# Side-chain swaps in an antibody Fv modelled against a Saccharibacteria four-helix bundle protein

The starting design was an antibody Fv that lay across the helices of a four-helix bundle protein from Candidatus Saccharibacteria. All structures and effects described here came from computation, not from experiment.

Target: MVGKITSFESLTVWQETQLFAVEVYKATRTFPKEELFAITSQLRRAATSISANIAEGFGRTAVNDKVRFYTMAYGSLLEVKNFPYLSEKLGYLRKDRLDNLIEQSVACQKLINAFKTGLKNGQ

Starting design: VH: QVQLQESGGGLVQPRGSLKLSCAASGFIFDNVHMNWVRQAPGKGLEWVARIEHEYYNYATYYADSVRDRFTISRDDSQSMLYLQMNNLKTEDTGIYYCVRDRFFAGLGYWGQGTTLTVSS VL: DIQLTQSPSSLAVSAGEKVTMNCKSSQNLLLPGYNINSLAWYRQKPGQSPKLLIYWASDRASGVPDRFTGSGSGTDFTLTISSVQAEDLAVYYCKQDYSGHTFGGGTKLEIK

Predicted starting complex, target first:
Amino acid sequence: MVGKITSFESLTVWQETQLFAVEVYKATRTFPKEELFAITSQLRRAATSISANIAEGFGRTAVNDKVRFYTMAYGSLLEVKNFPYLSEKLGYLRKDRLDNLIEQSVACQKLINAFKTGLKNGQ
Amino acid sequence: QVQLQESGGGLVQPRGSLKLSCAASGFIFDNVHMNWVRQAPGKGLEWVARIEHEYYNYATYYADSVRDRFTISRDDSQSMLYLQMNNLKTEDTGIYYCVRDRFFAGLGYWGQGTTLTVSS
Amino acid sequence: DIQLTQSPSSLAVSAGEKVTMNCKSSQNLLLPGYNINSLAWYRQKPGQSPKLLIYWASDRASGVPDRFTGSGSGTDFTLTISSVQAEDLAVYYCKQDYSGHTFGGGTKLEIK
């Protein structure tokens, strides 16, 4: 049975992007300390911004505002998606962790797009 | 490489019990949902049960035909999925598949199945 | 409960032909708030486990050839095989997970 949407916490798109951020934190936990204020901080900031923008857009009344925040969430996702490739080439991230993060990022990407276009279609 | 290996099938009398196991390897088990799907001889597919991963609080769901008789569970530390089946009926006969459900994108990976026969 | 009705129950075609099979749902499968139809297509070759072909009505799963196309929305869904190959001999199932989990009865495809 389809559940009632009364808060952003019940949105699948919010839940899945939060999980992605958790996986980014786990993956970066073992990065070299010299990256703390470089790659590590950039990845974690972008990863947490994805679900934050979804929550912000959910709270907006105007459809155009909602779309703007969901578009920013998509942009933050692409920012995060870029770094696993670099991290793997630098030896910070094993191939299997890279593959998992990329698959998860693609799933989140599709879900954000479906949520955004569903807003326009469903009003 | 992704692998799902079911075991524990066999011949059981009606009202008997049996526990199926599924060993998972080649992927991160604790961030996927798991399912059992069955297929009676010569028949179509029937979803049986689902267990969600930790971040969905391990929520469980059952087909009406098995509710209160079957229990799905998982052990993330061992990458194992289980199905405890009690009060078995002849209509429970079939092949039982262990199935990975990932990112709400359908039942993406299936084991080879293990056969349960419930017969007197 | 959501019923899925597949048609035809079986068909036979020659290699290279285009095949279309249908899945009809008793209820709308479009998720509220998302542009997602909660319908998937599976192929089961003789003696083998099912394999996911299509999810969300039209998204091809990884490694699935582009001759397989899913389409439709709401209650009416179609799987199309643009040029059937001998290896496509199988039973094809649709499945919904909008509310609960239900498979259709299957469409058996034979190659002449």

Antibody residues are prefixed HC (heavy chain) or LC (light chain) and numbered sequentially along each chain; unprefixed residues belong to the target. The HC loops reached E16, L19, K26 and the stretch from N100 to A107. The LC met V2, T12, V13 and the stretch from K110 to T117. Each mutant was compared with the parent sequence, meaning the best design up to that point.

## LC Y to I at position 98

LC Y98, in CDR-L3, rested against V2. With isoleucine there, predicted affinity was higher, and the swap was carried forward. LC I98 only grazed V2, so the ring's contact appeared dispensable, although the contacts did not explain the gain.

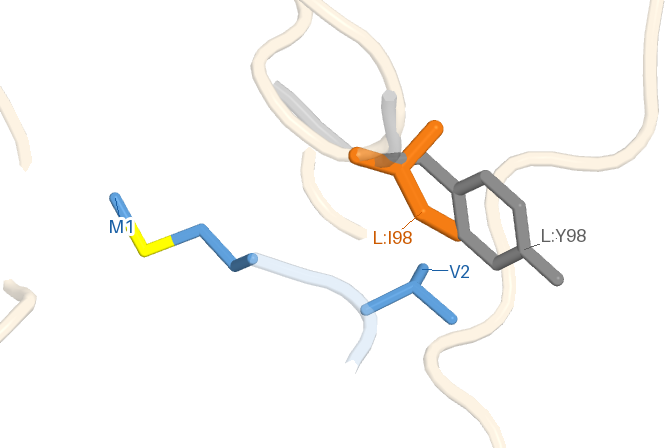
LC Y to I at position 98 beside M1 and V2, with the old side chain gray, the new one orange and target residues blue. Each close-up shows one of several predicted models, with close polar atoms joined by dashes; the discussion ignores those that don't recur across predictions.

## HC D to E at position 101 and F to V at 103; LC L to K at 31 and N to D at 35

In CDR-H3, HC D101 had no steady contact, while HC F103 covered E103, Q104 and A107. In CDR-L1, LC L31 touched M1 and V2, and LC N35 lay against T117 and shared a backbone hydrogen bond with A114.

The combination was computed to be favorable and became the parent sequence. LC K31 hydrogen-bonded to T12, HC V103 met E16, LC D35 preserved the asparagine's contacts, and HC E101 stayed unengaged. HC N31 also gained a hydrogen bond to E23. The added polar contacts may have helped, but no single swap could be credited.

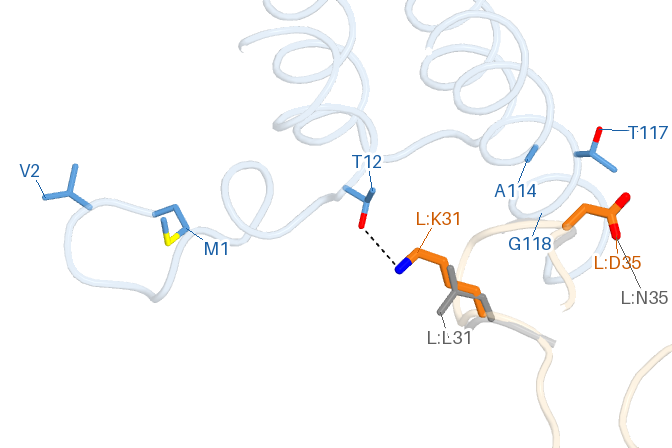
LC N to D at position 35 and L to K at 31, with M1, V2, T12, A114 and T117.

## HC I to F at position 28

HC I28, in CDR-H1, leaned on N100. Phenylalanine left predicted affinity essentially unchanged and was not adopted. The ring spread over D96, R97 and N100, but losses elsewhere, including a hydrogen bond from HC N31 to N100, may have offset the extra coverage.

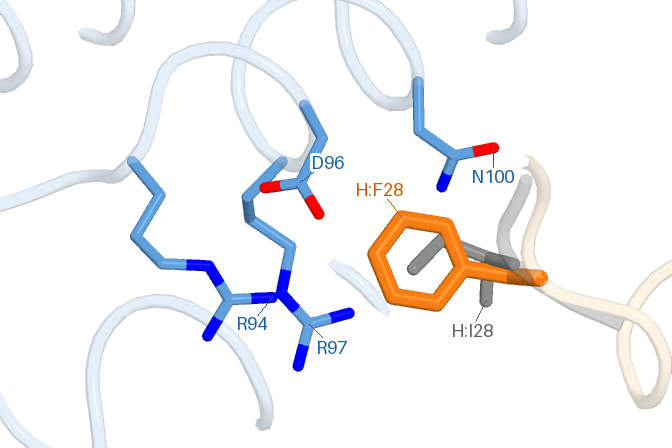
HC I to F at position 28, near D96, R97 and N100.

## LC Y to F at position 34

LC Y34, in CDR-L1, hydrogen-bonded to the backbone of T12 and V13 and nestled against V13, L111, A114 and F115. Predicted affinity was lower for this mutant, which was dropped. Phenylalanine kept most of the nonpolar contacts but lost the hydrogen bonds, suggesting that the hydroxyl anchored the ring.

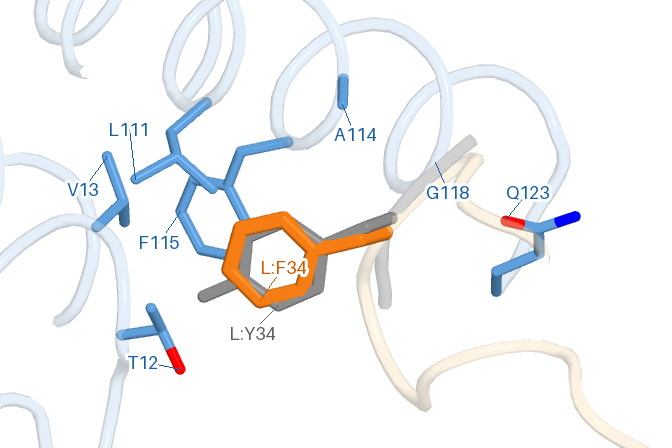
LC Y to F at position 34, among T12, V13, L111, A114 and F115.

## HC V to K at position 32

HC V32, in CDR-H1, had no lasting contact with the target. Lysine raised predicted affinity and entered the parent sequence. It hydrogen-bonded to N100, while HC V103 gained a backbone hydrogen bond to E103. A long, positively charged side chain probably suited this polar, acidic patch, which valine had not reached.

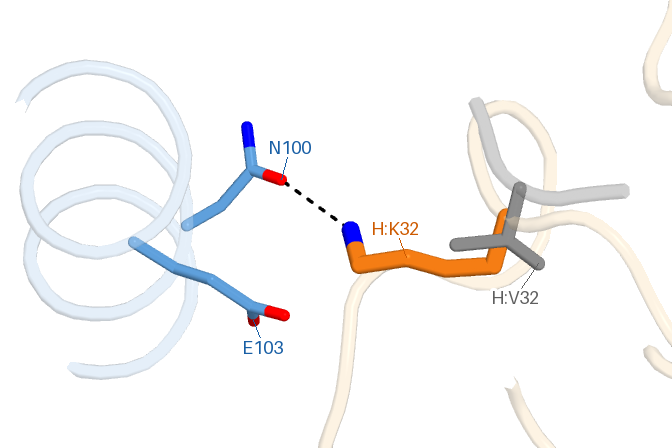
HC V to K at position 32, with N100 and E103.

## HC I to V at position 28, D to S at 30 and R to V at 100; LC W to H at 56

HC I28 contacted D96 and N100, HC D30 brushed K26, and HC R100 in CDR-H3 formed a salt bridge with E103. LC W56, in CDR-L2, lay over K110 and L111.

This set was computed to be unfavorable and was discarded. HC V28 retained only N100, and the other new residues made no steady contact. HC K32 and HC R102 took up salt bridges to E103, which apparently did not make up for the combined losses of the smaller side chains.

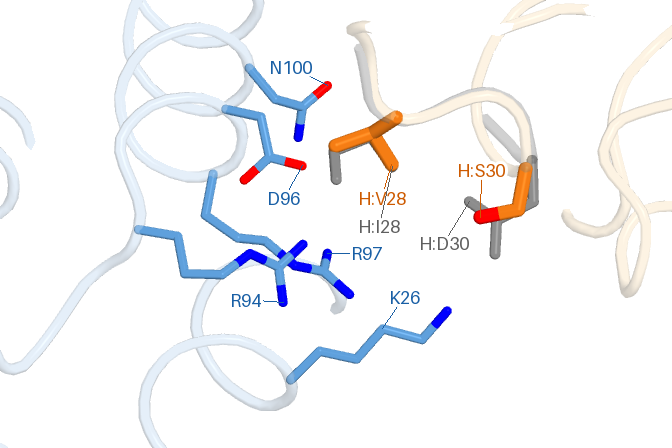
HC I to V at position 28 and D to S at 30, near K26, D96 and N100.

## LC Y to R at position 34

In the parent sequence, LC Y34 still bonded to the T12 and V13 backbone and touched V13, A114 and F115. With arginine, predicted affinity was much lower, and tyrosine was retained. LC R34 only skimmed the site, and LC K31 lost its bond to T12. Phenylalanine had forfeited mainly the hydrogen bonds, whereas arginine also gave up the ring's packing, a likely reason for the larger penalty.

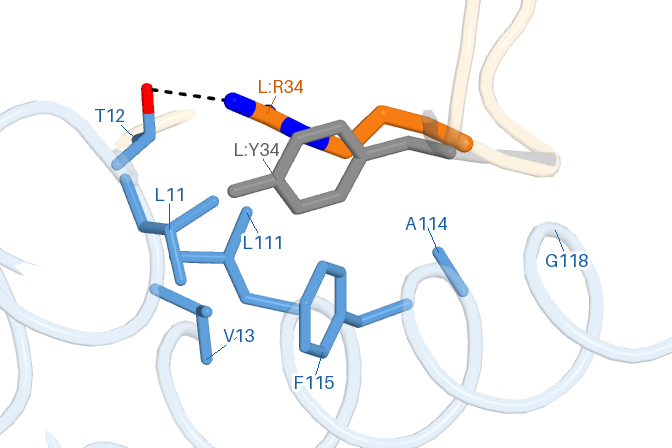
LC Y to R at position 34, with T12, V13, L111, A114 and F115.

## HC N to R at position 31 and R to I at 102; LC G to R at 33 and Y to F at 34

HC N31 hydrogen-bonded to E23 and N100, and HC R102 grazed E103. LC G33 lay loosely near F115 and its neighbors, while LC Y34 held the T12 and V13 backbone.

Together the swaps were computed to be strongly unfavorable, and none was kept. HC R31 paired with E23 but brought positive charge close to K26, which lost its hydrogen bond to HC Y55. HC I102 made no steady contact, and LC R33 reached I5 and F115. LC F34 again lacked the backbone bonds; that swap had been unfavorable alone and probably contributed here.

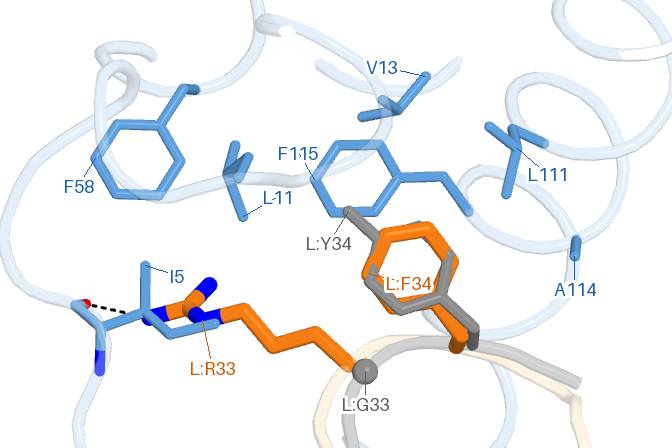
LC Y to F at position 34 and G to R at 33, with I5, V13, A114 and F115.

## HC R to K at position 100; LC G to N at 33, D to K at 35 and Y to R at 55

HC R100 paired with E103, LC G33 skirted F115, and LC D35 engaged the A114 backbone and T117. The framework residue LC Y55 sat against K110.

Predicted affinity fell sharply, and the mutant was set aside. The complex could not be placed reliably, so no new contacts could be assigned. Added positive charge near K110 was one possible, untested cause.

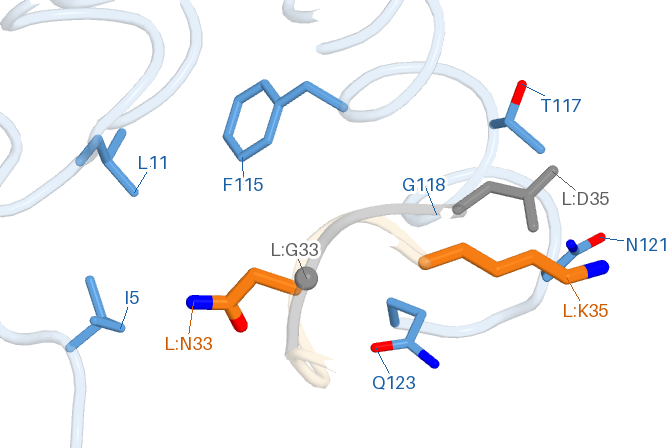
LC G to N at position 33 and D to K at 35, with F115, T117 and G118.

## HC Y to F at position 55 and R to Y at 102; LC D to N at 35 and I to V at 36

HC Y55, in CDR-H2, touched L19 and V22 and hydrogen-bonded to K26, while HC R102 was marginal at E103. LC D35 met A114 and T117, and LC I36 abutted A114.

The mutant had lower predicted affinity and was not pursued. HC F55 contacted Q18 and L19 without the K26 bond, and HC Y102 settled against E103. LC N35 and LC V36 only brushed A114. Loosening at both K26 and A114 may have been responsible, although asparagine had made the A114 bond in the starting design.

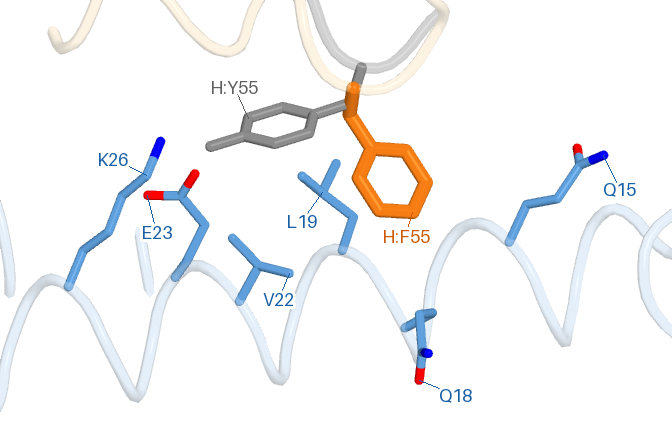
HC Y to F at position 55, near Q18, L19, V22 and K26.

## HC R to P at position 102

HC R102 made only glancing contact with E103. Proline was computed to be neutral, and the parent sequence stood. It touched E103 just as lightly, and HC V103 lost its backbone bond there, so the arginine seemed to contribute little in this setting.

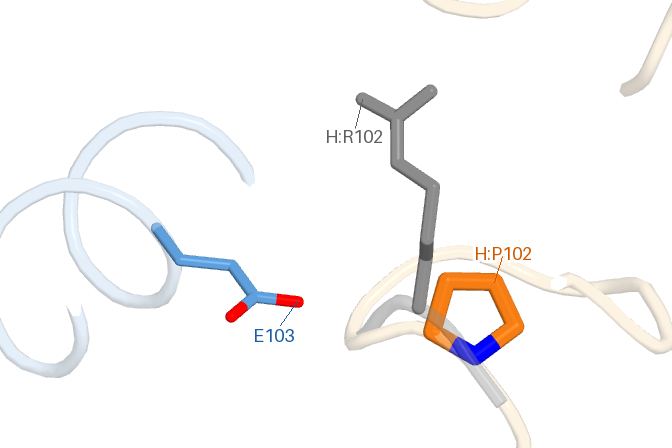
HC R to P at position 102, beside E103.

## LC G to L at position 33

LC G33 lightly touched A114, F115, G118, L119 and Q123. Predicted affinity was about the same with leucine, which was not taken forward. It packed against F115, suggesting room for a side chain but little reward for filling it.

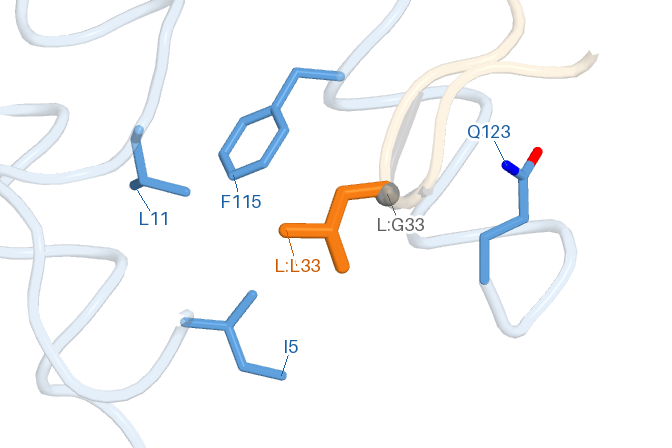
LC G to L at position 33, with I5, L11, F115 and Q123.

## LC L to T at position 30

LC L30, in CDR-L1, just reached Q123. Threonine made no appreciable difference to predicted affinity, and leucine stayed. The faint contact disappeared, consistent with a peripheral position.

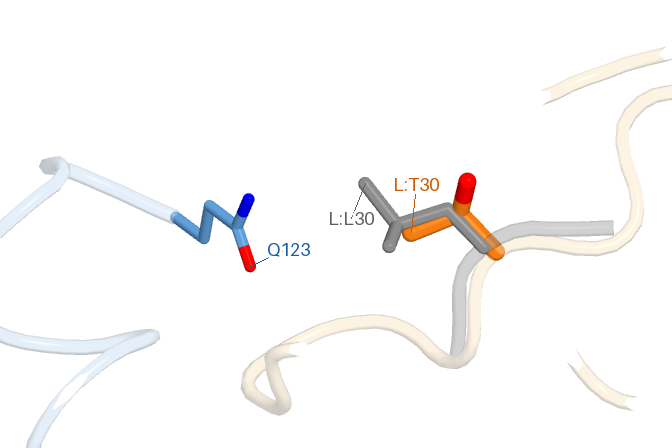
LC L to T at position 30, near Q123.

## HC Y to W at position 55

HC Y55 lay along L19 and V22 and bonded to K26. The swap was computed to be roughly neutral and was not kept. Tryptophan covered Q18, L19 and V22 and hydrogen-bonded to the Q15 backbone, perhaps compensating for the lost K26 bond.

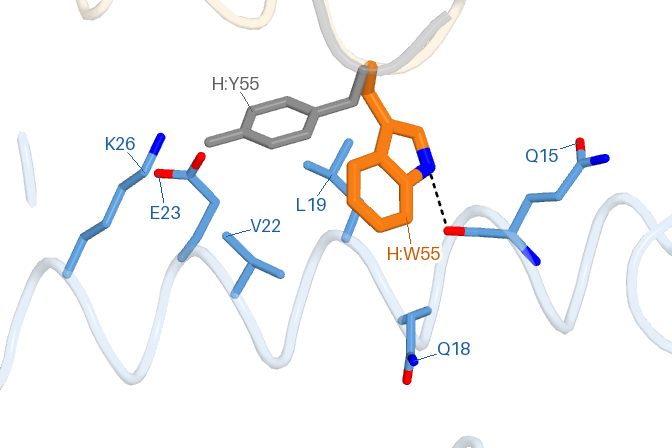
HC Y to W at position 55, with Q15, Q18, L19, V22 and K26.

## The best design and what the predictions favored

The best design carried HC K32, E101 and V103 with LC K31, D35 and I98. Its interface was confidently modelled, and its predicted affinity was much higher than at the start.

Final design: VH: QVQLQESGGGLVQPRGSLKLSCAASGFIFDNKHMNWVRQAPGKGLEWVARIEHEYYNYATYYADSVRDRFTISRDDSQSMLYLQMNNLKTEDTGIYYCVRERVFAGLGYWGQGTTLTVSS VL: DIQLTQSPSSLAVSAGEKVTMNCKSSQNLLKPGYDINSLAWYRQKPGQSPKLLIYWASDRASGVPDRFTGSGSGTDFTLTISSVQAEDLAVYYCKQDISGHTFGGGTKLEIK

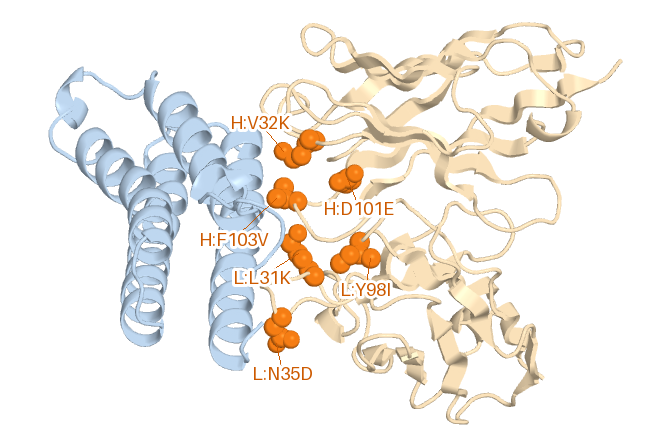
The whole final complex, with the target pale blue, the antibody pale orange and side chains that differ from the start as orange spheres.

The clearest preferences were for tyrosine at LC 34, combining packing on V13, A114 and F115 with backbone hydrogen bonds, and for lysine over valine at HC 32, facing N100. Isoleucine was preferred to tyrosine at LC 98. At HC 55, the predictions accepted either aromatic residue that could both cover L19 and V22 and form a hydrogen bond.

With less direct support, they favored keeping polar partners for T12 (LC K31) and E23 (HC N31), opposite charges for E103 (HC R100) and K110 (LC D59), aromatic cover for L111 (HC F104, LC W56), and close contact with A114 (LC D35, LC I36). Extra bulk at HC 28 or LC 33 brought no predicted gain. The predictions argued against replacing LC Y34 and, more tentatively, against shrinking several contact residues together or placing positive charge beside K26 or K110.